User: The target is the DUF4402 domain-containing protein from Sphingomonadales.
Target sequence: MMNVGTVIRIVLAFALPLPGTASIAQSCQLCATAPADPAPSLRALSVTIDAALDFSTAVYTNRDSGSIAIEARTGRRQMIGFAALGGPALAGTVTITGEPFARVTVNLPRTVVLTSNLGGTADVTEIRTDLPPHPVIGPNGRLVFTFGGRLTARNGVDGDFRGRIPVTVDYN
Starting binder, 80 residues: GEADVKIEIRKGKDVYRIERKYKTSDIERALYLAFYKAFKEAEKKGIKDFILNITIRIGEKETPYKYTFDPDGKQLEESQ

Here is the predicted structure of the unmutated complex.
Amino acid sequence: MMNVGTVIRIVLAFALPLPGTASIAQSCQLCATAPADPAPSLRALSVTIDAALDFSTAVYTNRDSGSIAIEARTGRRQMIGFAALGGPALAGTVTITGEPFARVTVNLPRTVVLTSNLGGTADVTEIRTDLPPHPVIGPNGRLVFTFGGRLTARNGVDGDFRGRIPVTVDYN
Amino acid sequence: GEADVKIEIRKGKDVYRIERKYKTSDIERALYLAFYKAFKEAEKKGIKDFILNITIRIGEKETPYKYTFDPDGKQLEESQ
Repeated sequence: MMNVGTVIRIVLAFALPLPGTASIAQSCQLCATAPADPAPSLRALSVTIDAALDFSTAVYTNRDSGSIAIEARTGRRQMIGFAALGGPALAGTVTITGEPFARVTVNLPRTVVLTSNLGGTADVTEIRTDLPPHPVIGPNGRLVFTFGGRLTARNGVDGDFRGRIPVTVDYN
Repeated sequence: GEADVKIEIRKGKDVYRIERKYKTSDIERALYLAFYKAFKEAEKKGIKDFILNITIRIGEKETPYKYTFDPDGKQLEESQ
């Protein structure tokens, strides 16, 4: 007597309750460490991804390689080997919440690997922000910044490439 | 310890200078106090977008900091 239906239902139930698209930023609380003997007035740091880095308005135009760069400050798109289909490229946008006037260190990876909706892969390199060298949380307890990068597709892959880029923040 | 702090708030051609001494040898604490003072003074003057220059001297070391704030309070990257 086999309970095959029970095993199948457990697997399906596990797959259904969890949103499979949980953002890279979900582990941000694990990156913020409380001091061993803290000054209790510092607010907990949190990170909200307001907009993903979005390269999705372009197609590969018959080269062995190509790239799309998005400048963090302006959102300006620069393309080699891709053609624009319309619509703006989107820089990523992040909001940090924490202690007003406190300096923080914000870390992003320099590179990530993305997959397209058509099954190809691409590298995002040159990940940069519009942050000043020594960013400070503003008087409203917020620090907002944008980030960009360079998408390089391999082997003539078309499709939509969208970024999930891990962001960590710590007080200085 | 003691930190000597020079604050300059610049909006267009208007320049406001503030000098303070704080009882700390911690640069981060001195910066925290400098930002608090600078934003309080900017609020008094009704200034939201400005360039903020802070120079902190602790002992023999003098360290400059520069921040640019737009009308929405966003920190702009210093030009390269």
All structures and outcomes here come from a structure prediction model; none has been measured in an assay. The parent is always the best design so far. Trial 1 makes two substitutions in the loop after the binder's strand 4, Q75D and E77L. Q75 lies against the target's P132 and V136, and its side chain hydrogen-bonds to V136's backbone. E77 touches D130 and L131 and shares a backbone-to-backbone hydrogen bond with D130. Which is predicted to bind more tightly, the variant or the parent?

Reply: The parent, by a large margin. With D75 and L77 the model finds no pose it trusts, so there are no new contacts to read. Aspartate is shorter than glutamine and charged, so it may not replace Q75's contacts, but the trial doesn't separate the two substitutions.

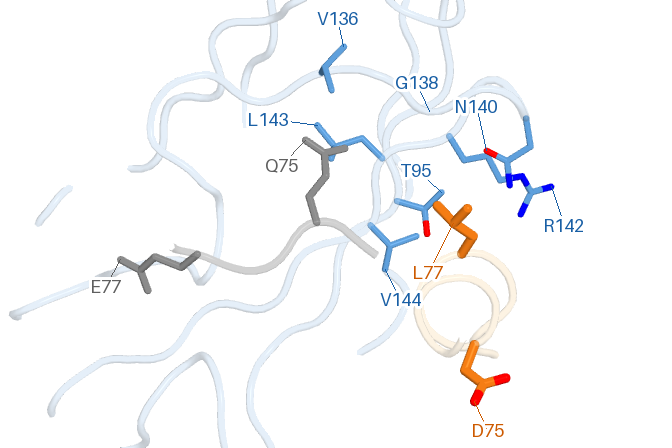
Q75D and E77L near the target's V136, L143 and V144, with the old side chains in gray, the new ones in orange and the target's residues in blue. The close-ups each come from a single predicted structure, whose polar contacts are dashed; a bond that most other predictions lack is treated as absent in the text.

User: Trial 2 combines F35V and F39I on helix 1 with Y65Q on strand 4. F35 sits against the target's F101 and V136, F39 against F101 and P139, and Y65 only grazes R103. Is the set predicted to be harmful or helpful?

Reply: Harmful, and severely so. The predicted complex loses its reliable pose. Both helix changes swap an aromatic ring for a smaller aliphatic side chain, which probably fills less of the space beside F101. Which of the three does the damage is unknown.

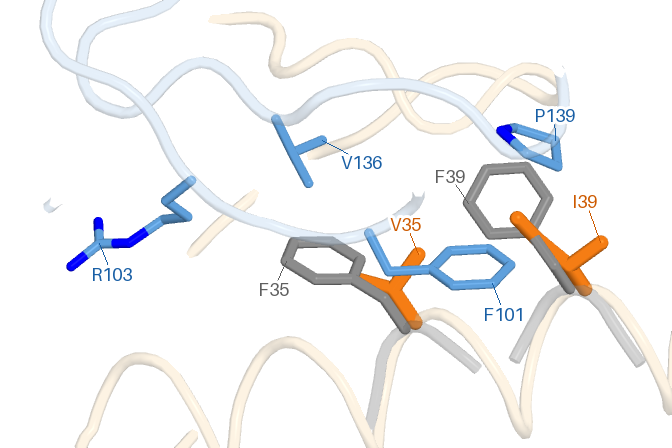
F35V and F39I near the target's F101, V136 and P139.

User: Trial 3 is F35S alone, at the same helix position facing the target's F101 and V136. Up, down or flat for predicted binding?

Reply: Far down. Again no dependable pose emerges, and here a single substitution is responsible. Serine is small and polar, so it likely can't stand in for phenylalanine against two hydrophobic residues.

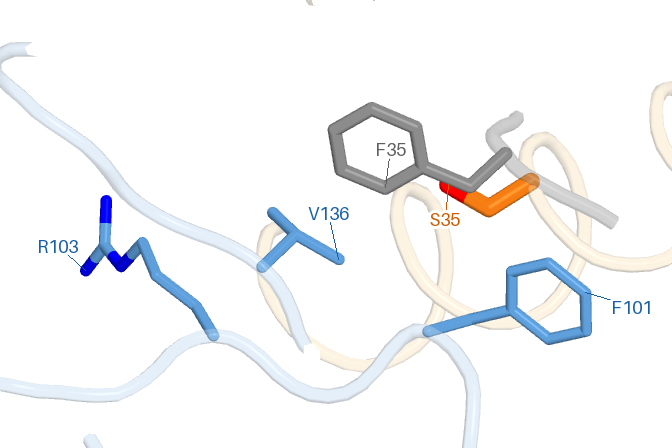
F35S near the target's F101, R103 and V136.

User: Trial 4 makes Y65S on strand 4, plus L76F and E77Q in the loop. Y65 grazes R103, L76 makes slight contact with D130 and P132, and E77 has the D130 and L131 contacts described earlier. Does the model expect this variant to bind more tightly than the parent?

Reply: Yes, more tightly, so all three substitutions carry forward. F76 now rests on the target's F101 and V136, while S65 and Q77 have no lasting contact. The pose shifts: Y32 gains contact and a hydrogen bond with E99, Y67 no longer presses on H134, and Q75 leaves P132. The larger aromatic at 76 may help, though the trial doesn't isolate it.

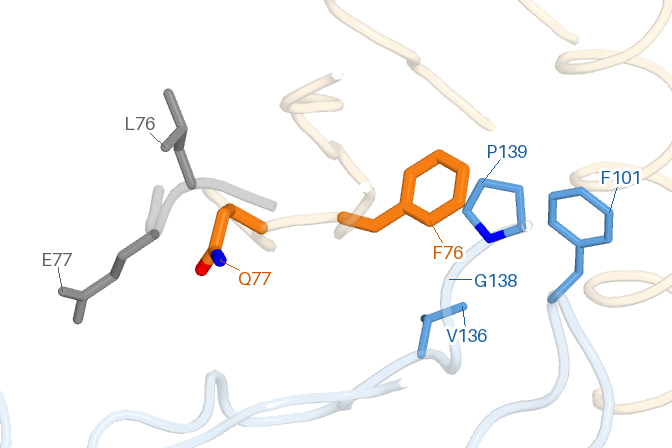
L76F and E77Q near the target's F101, V136 and P139.

User: Trial 5 takes the new parent and makes Q77E, restoring the starting residue. Q77 has no steady contact with the target. Is the result predicted to be a weaker binder?

Reply: Yes, much weaker, with no pose the model stands behind. Only one residue changes, so glutamate at 77 is the cause in this context. Its negative charge may sit poorly near the target's acidic D130, which residue 77 neighbored in the starting design.

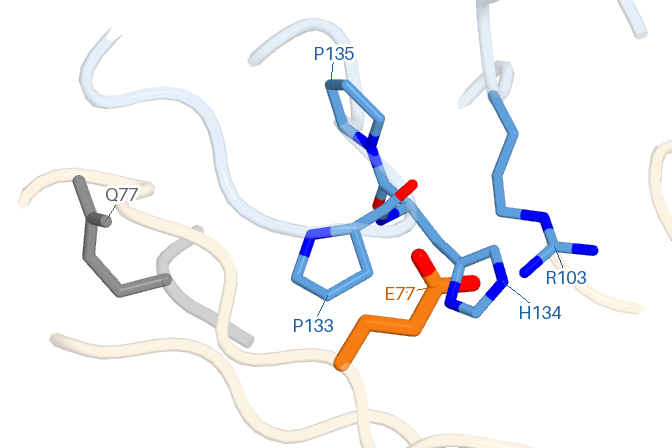
Q77E near the target's R103, P133, H134 and P135.

User: Trial 6 is Y32M on helix 1. Y32 touches the target's P38, E99, F101 and A102 and hydrogen-bonds to E99. Which comes out ahead in the prediction, the variant or the parent?

Reply: The variant, so M32 joins the parent. It gives up the hydrogen bond and rests against L42, E99 and A102. Methionine's flexible, nonpolar side chain may suit the hydrophobic L42 and A102 better.

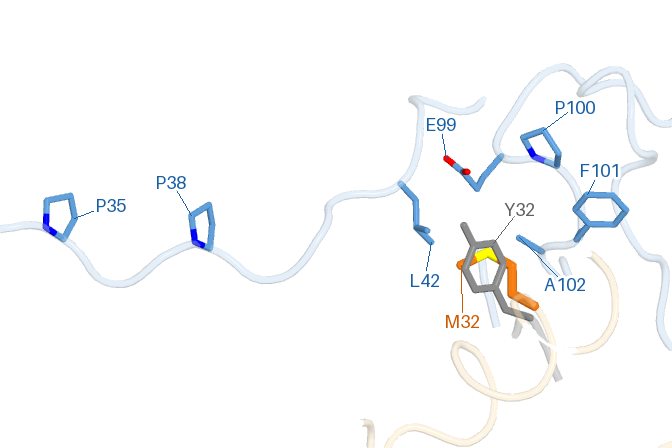
Y32M near the target's L42, E99, F101 and A102.

User: Trial 7 combines E28D and M32R on helix 1 with E78N in the loop. E28 forms a salt bridge with the target's R103 and touches N172, M32 has the contacts just described, and E78 touches and hydrogen-bonds to H134. Is that predicted to be helpful or harmful?

Reply: Harmful, by a wide margin. The pose shifts. D28 keeps the salt bridge but loses N172, R32 lies against F101 and A102, and N78 makes only faint contact with P132 and H134. Aspartate's shorter side chain may explain the lost N172 contact, but the overall drop can't be assigned to one substitution.

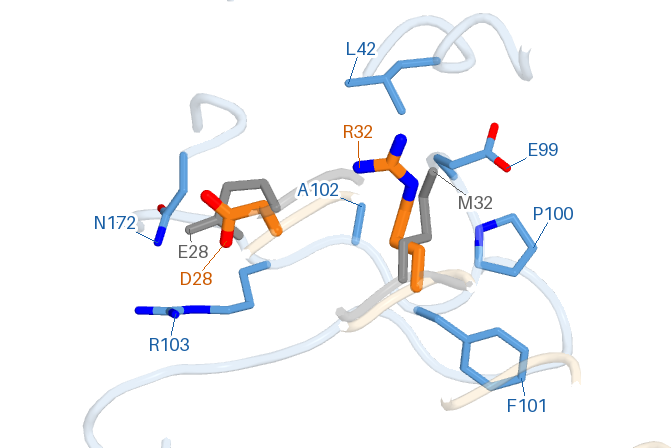
E28D and M32R near the target's E99, F101, A102, R103 and N172.

User: Trial 8 keeps E28D but pairs it with M32E and Q75E. E28 and M32 have the same contacts as before, and Q75's side chain now hydrogen-bonds to V144's backbone. Up, down or flat in the prediction?

Reply: Far down, with no credible pose. E32 would place a negative charge near the target's E99, where repulsion is plausible. The other two substitutions could also contribute.

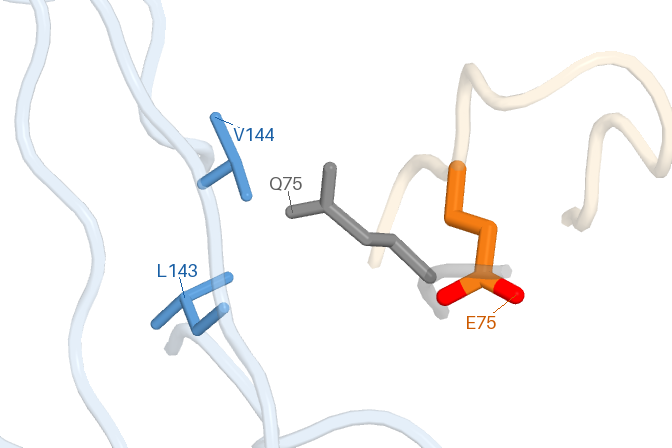
Q75E near the target's L143 and V144.

User: Trial 9 joins E28D to F69Y on strand 4 and E78V in the loop. E28 bridges R103 and touches N172, F69 rests on P139, and E78 contacts and hydrogen-bonds to H134. Is this variant predicted to bind more tightly than the parent?

Reply: No, less tightly, though the model still gives a pose. D28 and Y69 keep their predecessors' contacts, V78 trades H134 for P132, and K74 gains contact with N140. These contacts don't clearly explain the loss.

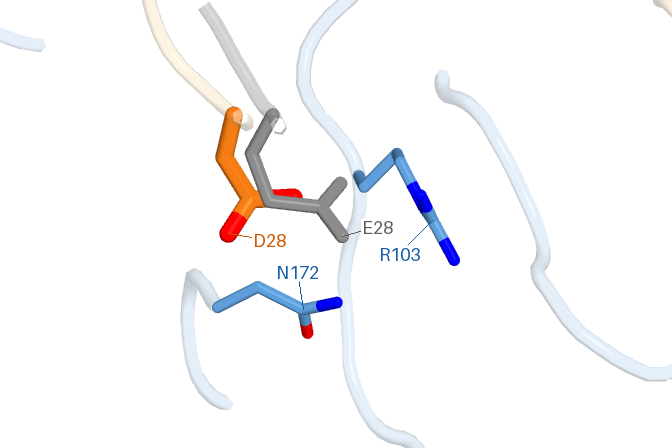
E28D near the target's R103 and N172.

User: Trial 10 is E28T with E78Q. The parent still has E28's salt bridge to R103 and E78's hydrogen bond to H134. Does this make a weaker binder, as predicted?

Reply: Yes, far weaker, and the pose is no longer trustworthy. Threonine has no charge, so it can't form a salt bridge with R103. That is a likely contributor, but E78Q changes at the same time.

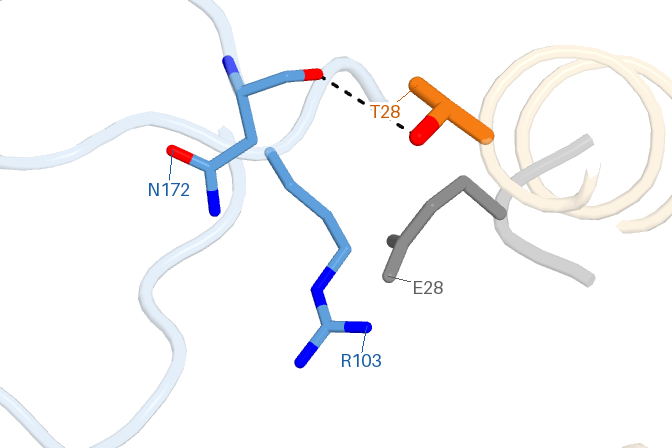
E28T near the target's R103 and N172.

User: Trial 11 makes M32Y and F35I on helix 1 and F76L in the loop. M32 touches L42, E99 and A102, while F35 and F76 both rest on F101 and V136. Which does the model favor, the variant or the parent?

Reply: The parent, strongly; the variant yields no convincing pose. Two aromatic rings beside F101 and V136 are lost together, which may leave that hydrophobic area poorly filled. The trial can't separate them from M32Y.

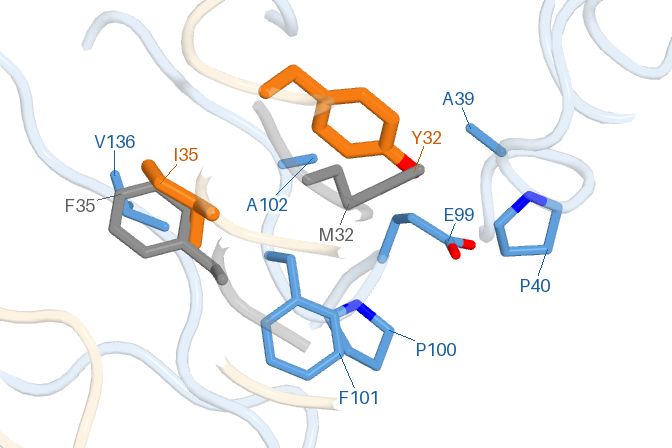
M32Y and F35I near the target's E99, F101, A102 and V136.

User: Trial 12 is L31S on helix 1 with E78D in the loop. L31 lies against the target's R103, and E78 contacts and hydrogen-bonds to H134. Helpful or harmful, by prediction?

Reply: Helpful, so both substitutions carry forward. S31 hydrogen-bonds to R103, while D78 has no steady contact. The pose shifts too: F35 gains contact with R103, and Y67 gains P132 and a side-chain hydrogen bond to H134's backbone. A polar residue facing R103 may suit it better than leucine, but E78D isn't ruled out as a cause.

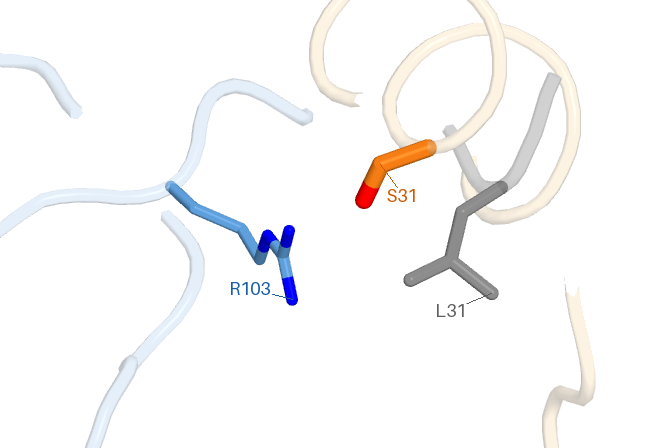
L31S near the target's R103.

User: Trial 13 makes I27T and E43M, both on helix 1. I27 only brushes R103, and E43 has no steady contact with the target. Up, down or flat for predicted binding?

Reply: Down, plainly. T27 still only brushes R103, and M43 touches nothing lastingly. Q77 loses its backbone-to-backbone hydrogen bond with D130, but the contacts don't show why either substitution would cause that.

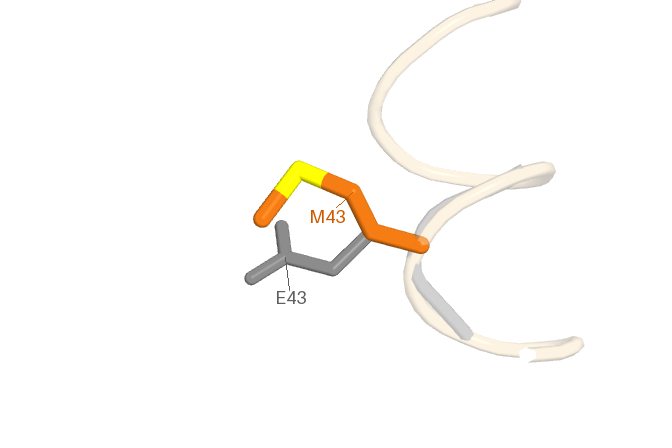
E43M, with no target residue close enough to be drawn.

User: Trial 14 is M32Y with Q77P. In the current parent, M32 rests on F101 and A102, while Q77 touches P132 and has that backbone bond with D130. Is the variant predicted to bind more tightly?

Reply: No, about equally, so the parent stays. Y32 keeps both of M32's contacts. P77 loses the backbone bond and moves to D130 and L131, while F69 gains V136 and K74's side chain hydrogen-bonds to V144's backbone. Gains and losses may roughly cancel.

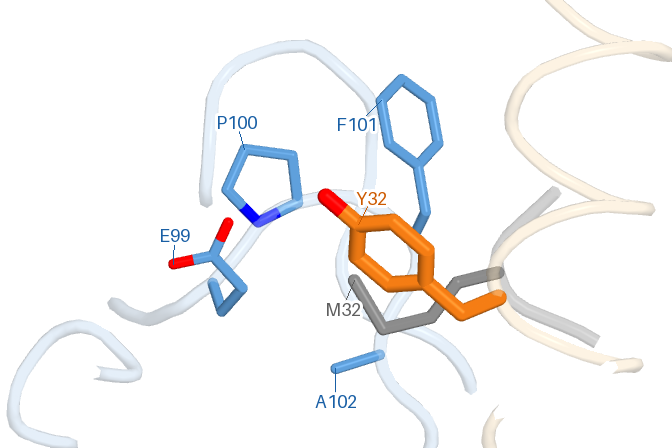
M32Y near the target's E99, P100, F101 and A102.

User: Trial 15 is F39L alone, on helix 1. F39 sits against the target's F101 and P139. Is this predicted to be a weaker binder?

Reply: Yes, far weaker, with no pose worth trusting. Leucine is hydrophobic too, so greasiness alone seems not to be enough; the missing aromatic ring is the likely reason.

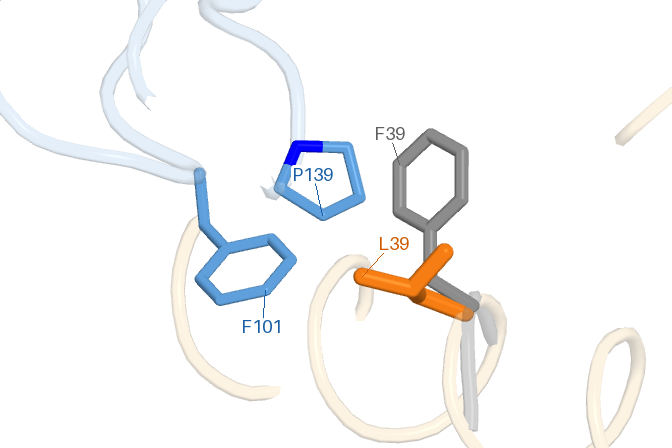
F39L near the target's F101 and P139.

User: Trial 16 pairs F39I with R29Q, also on helix 1. R29 forms a salt bridge with the target's D37, and its side chain hydrogen-bonds to A36's backbone. Which is predicted to bind better, the variant or the parent?

Reply: The parent, by a large margin; the variant has no reliable pose. Glutamine is neutral and can't form the salt bridge with D37. Isoleucine also removes the ring at 39, so the blame can't be divided.

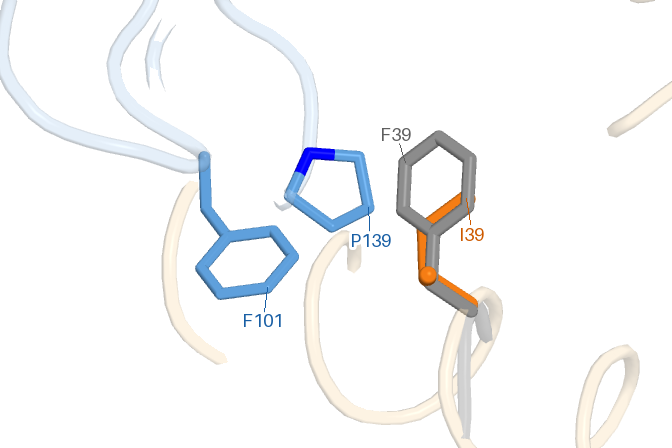
F39I near the target's F101 and P139.

User: Which design is best overall?

Reply: The one from trial 12, predicted to be far better than the start. It carries Y32M, L31S, Y65S, L76F, E77Q and E78D.
Final binder: GEADVKIEIRKGKDVYRIERKYKTSDIERASMLAFYKAFKEAEKKGIKDFILNITIRIGEKETPSKYTFDPDGKQFQDSQ

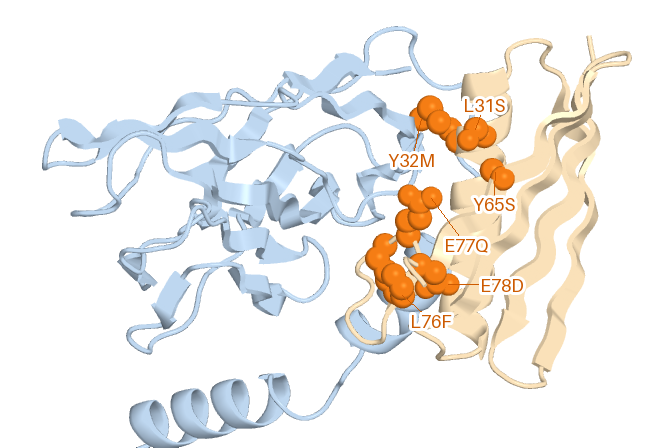
The whole final complex, with the target in pale blue, the binder in pale orange and the side chains that differ from the start as orange spheres.

User: What does this target want from a binder?

Reply: The predictions favor a helix with phenylalanine at 35 and 39, set against the target's F101, V136 and P139. F35S and F39L each fail alone, so small, polar or merely aliphatic replacements look risky there.

Around that core, they favor polar partners for charged target residues. E28 pairs with R103, and every design that changes it does worse, though always alongside other substitutions. S31 also bonds to R103, and R29 pairs with D37; their supporting trials are mixed as well. Position 32 favors methionine over tyrosine in the one direct comparison, but tyrosine comes out level when paired with Q77P. Arginine and glutamate there appear only in failing combinations.

In the loop, Q75 reaches backbone on the target, and both acidic replacements occur in failing sets. Phenylalanine at 76 arrives with a gain, though not alone. Glutamate at 77 is best avoided in the improved design. K74, which forms a salt bridge with D130, and Y67, which bonds to H134's backbone, are never substituted, so keeping them is the cautious choice.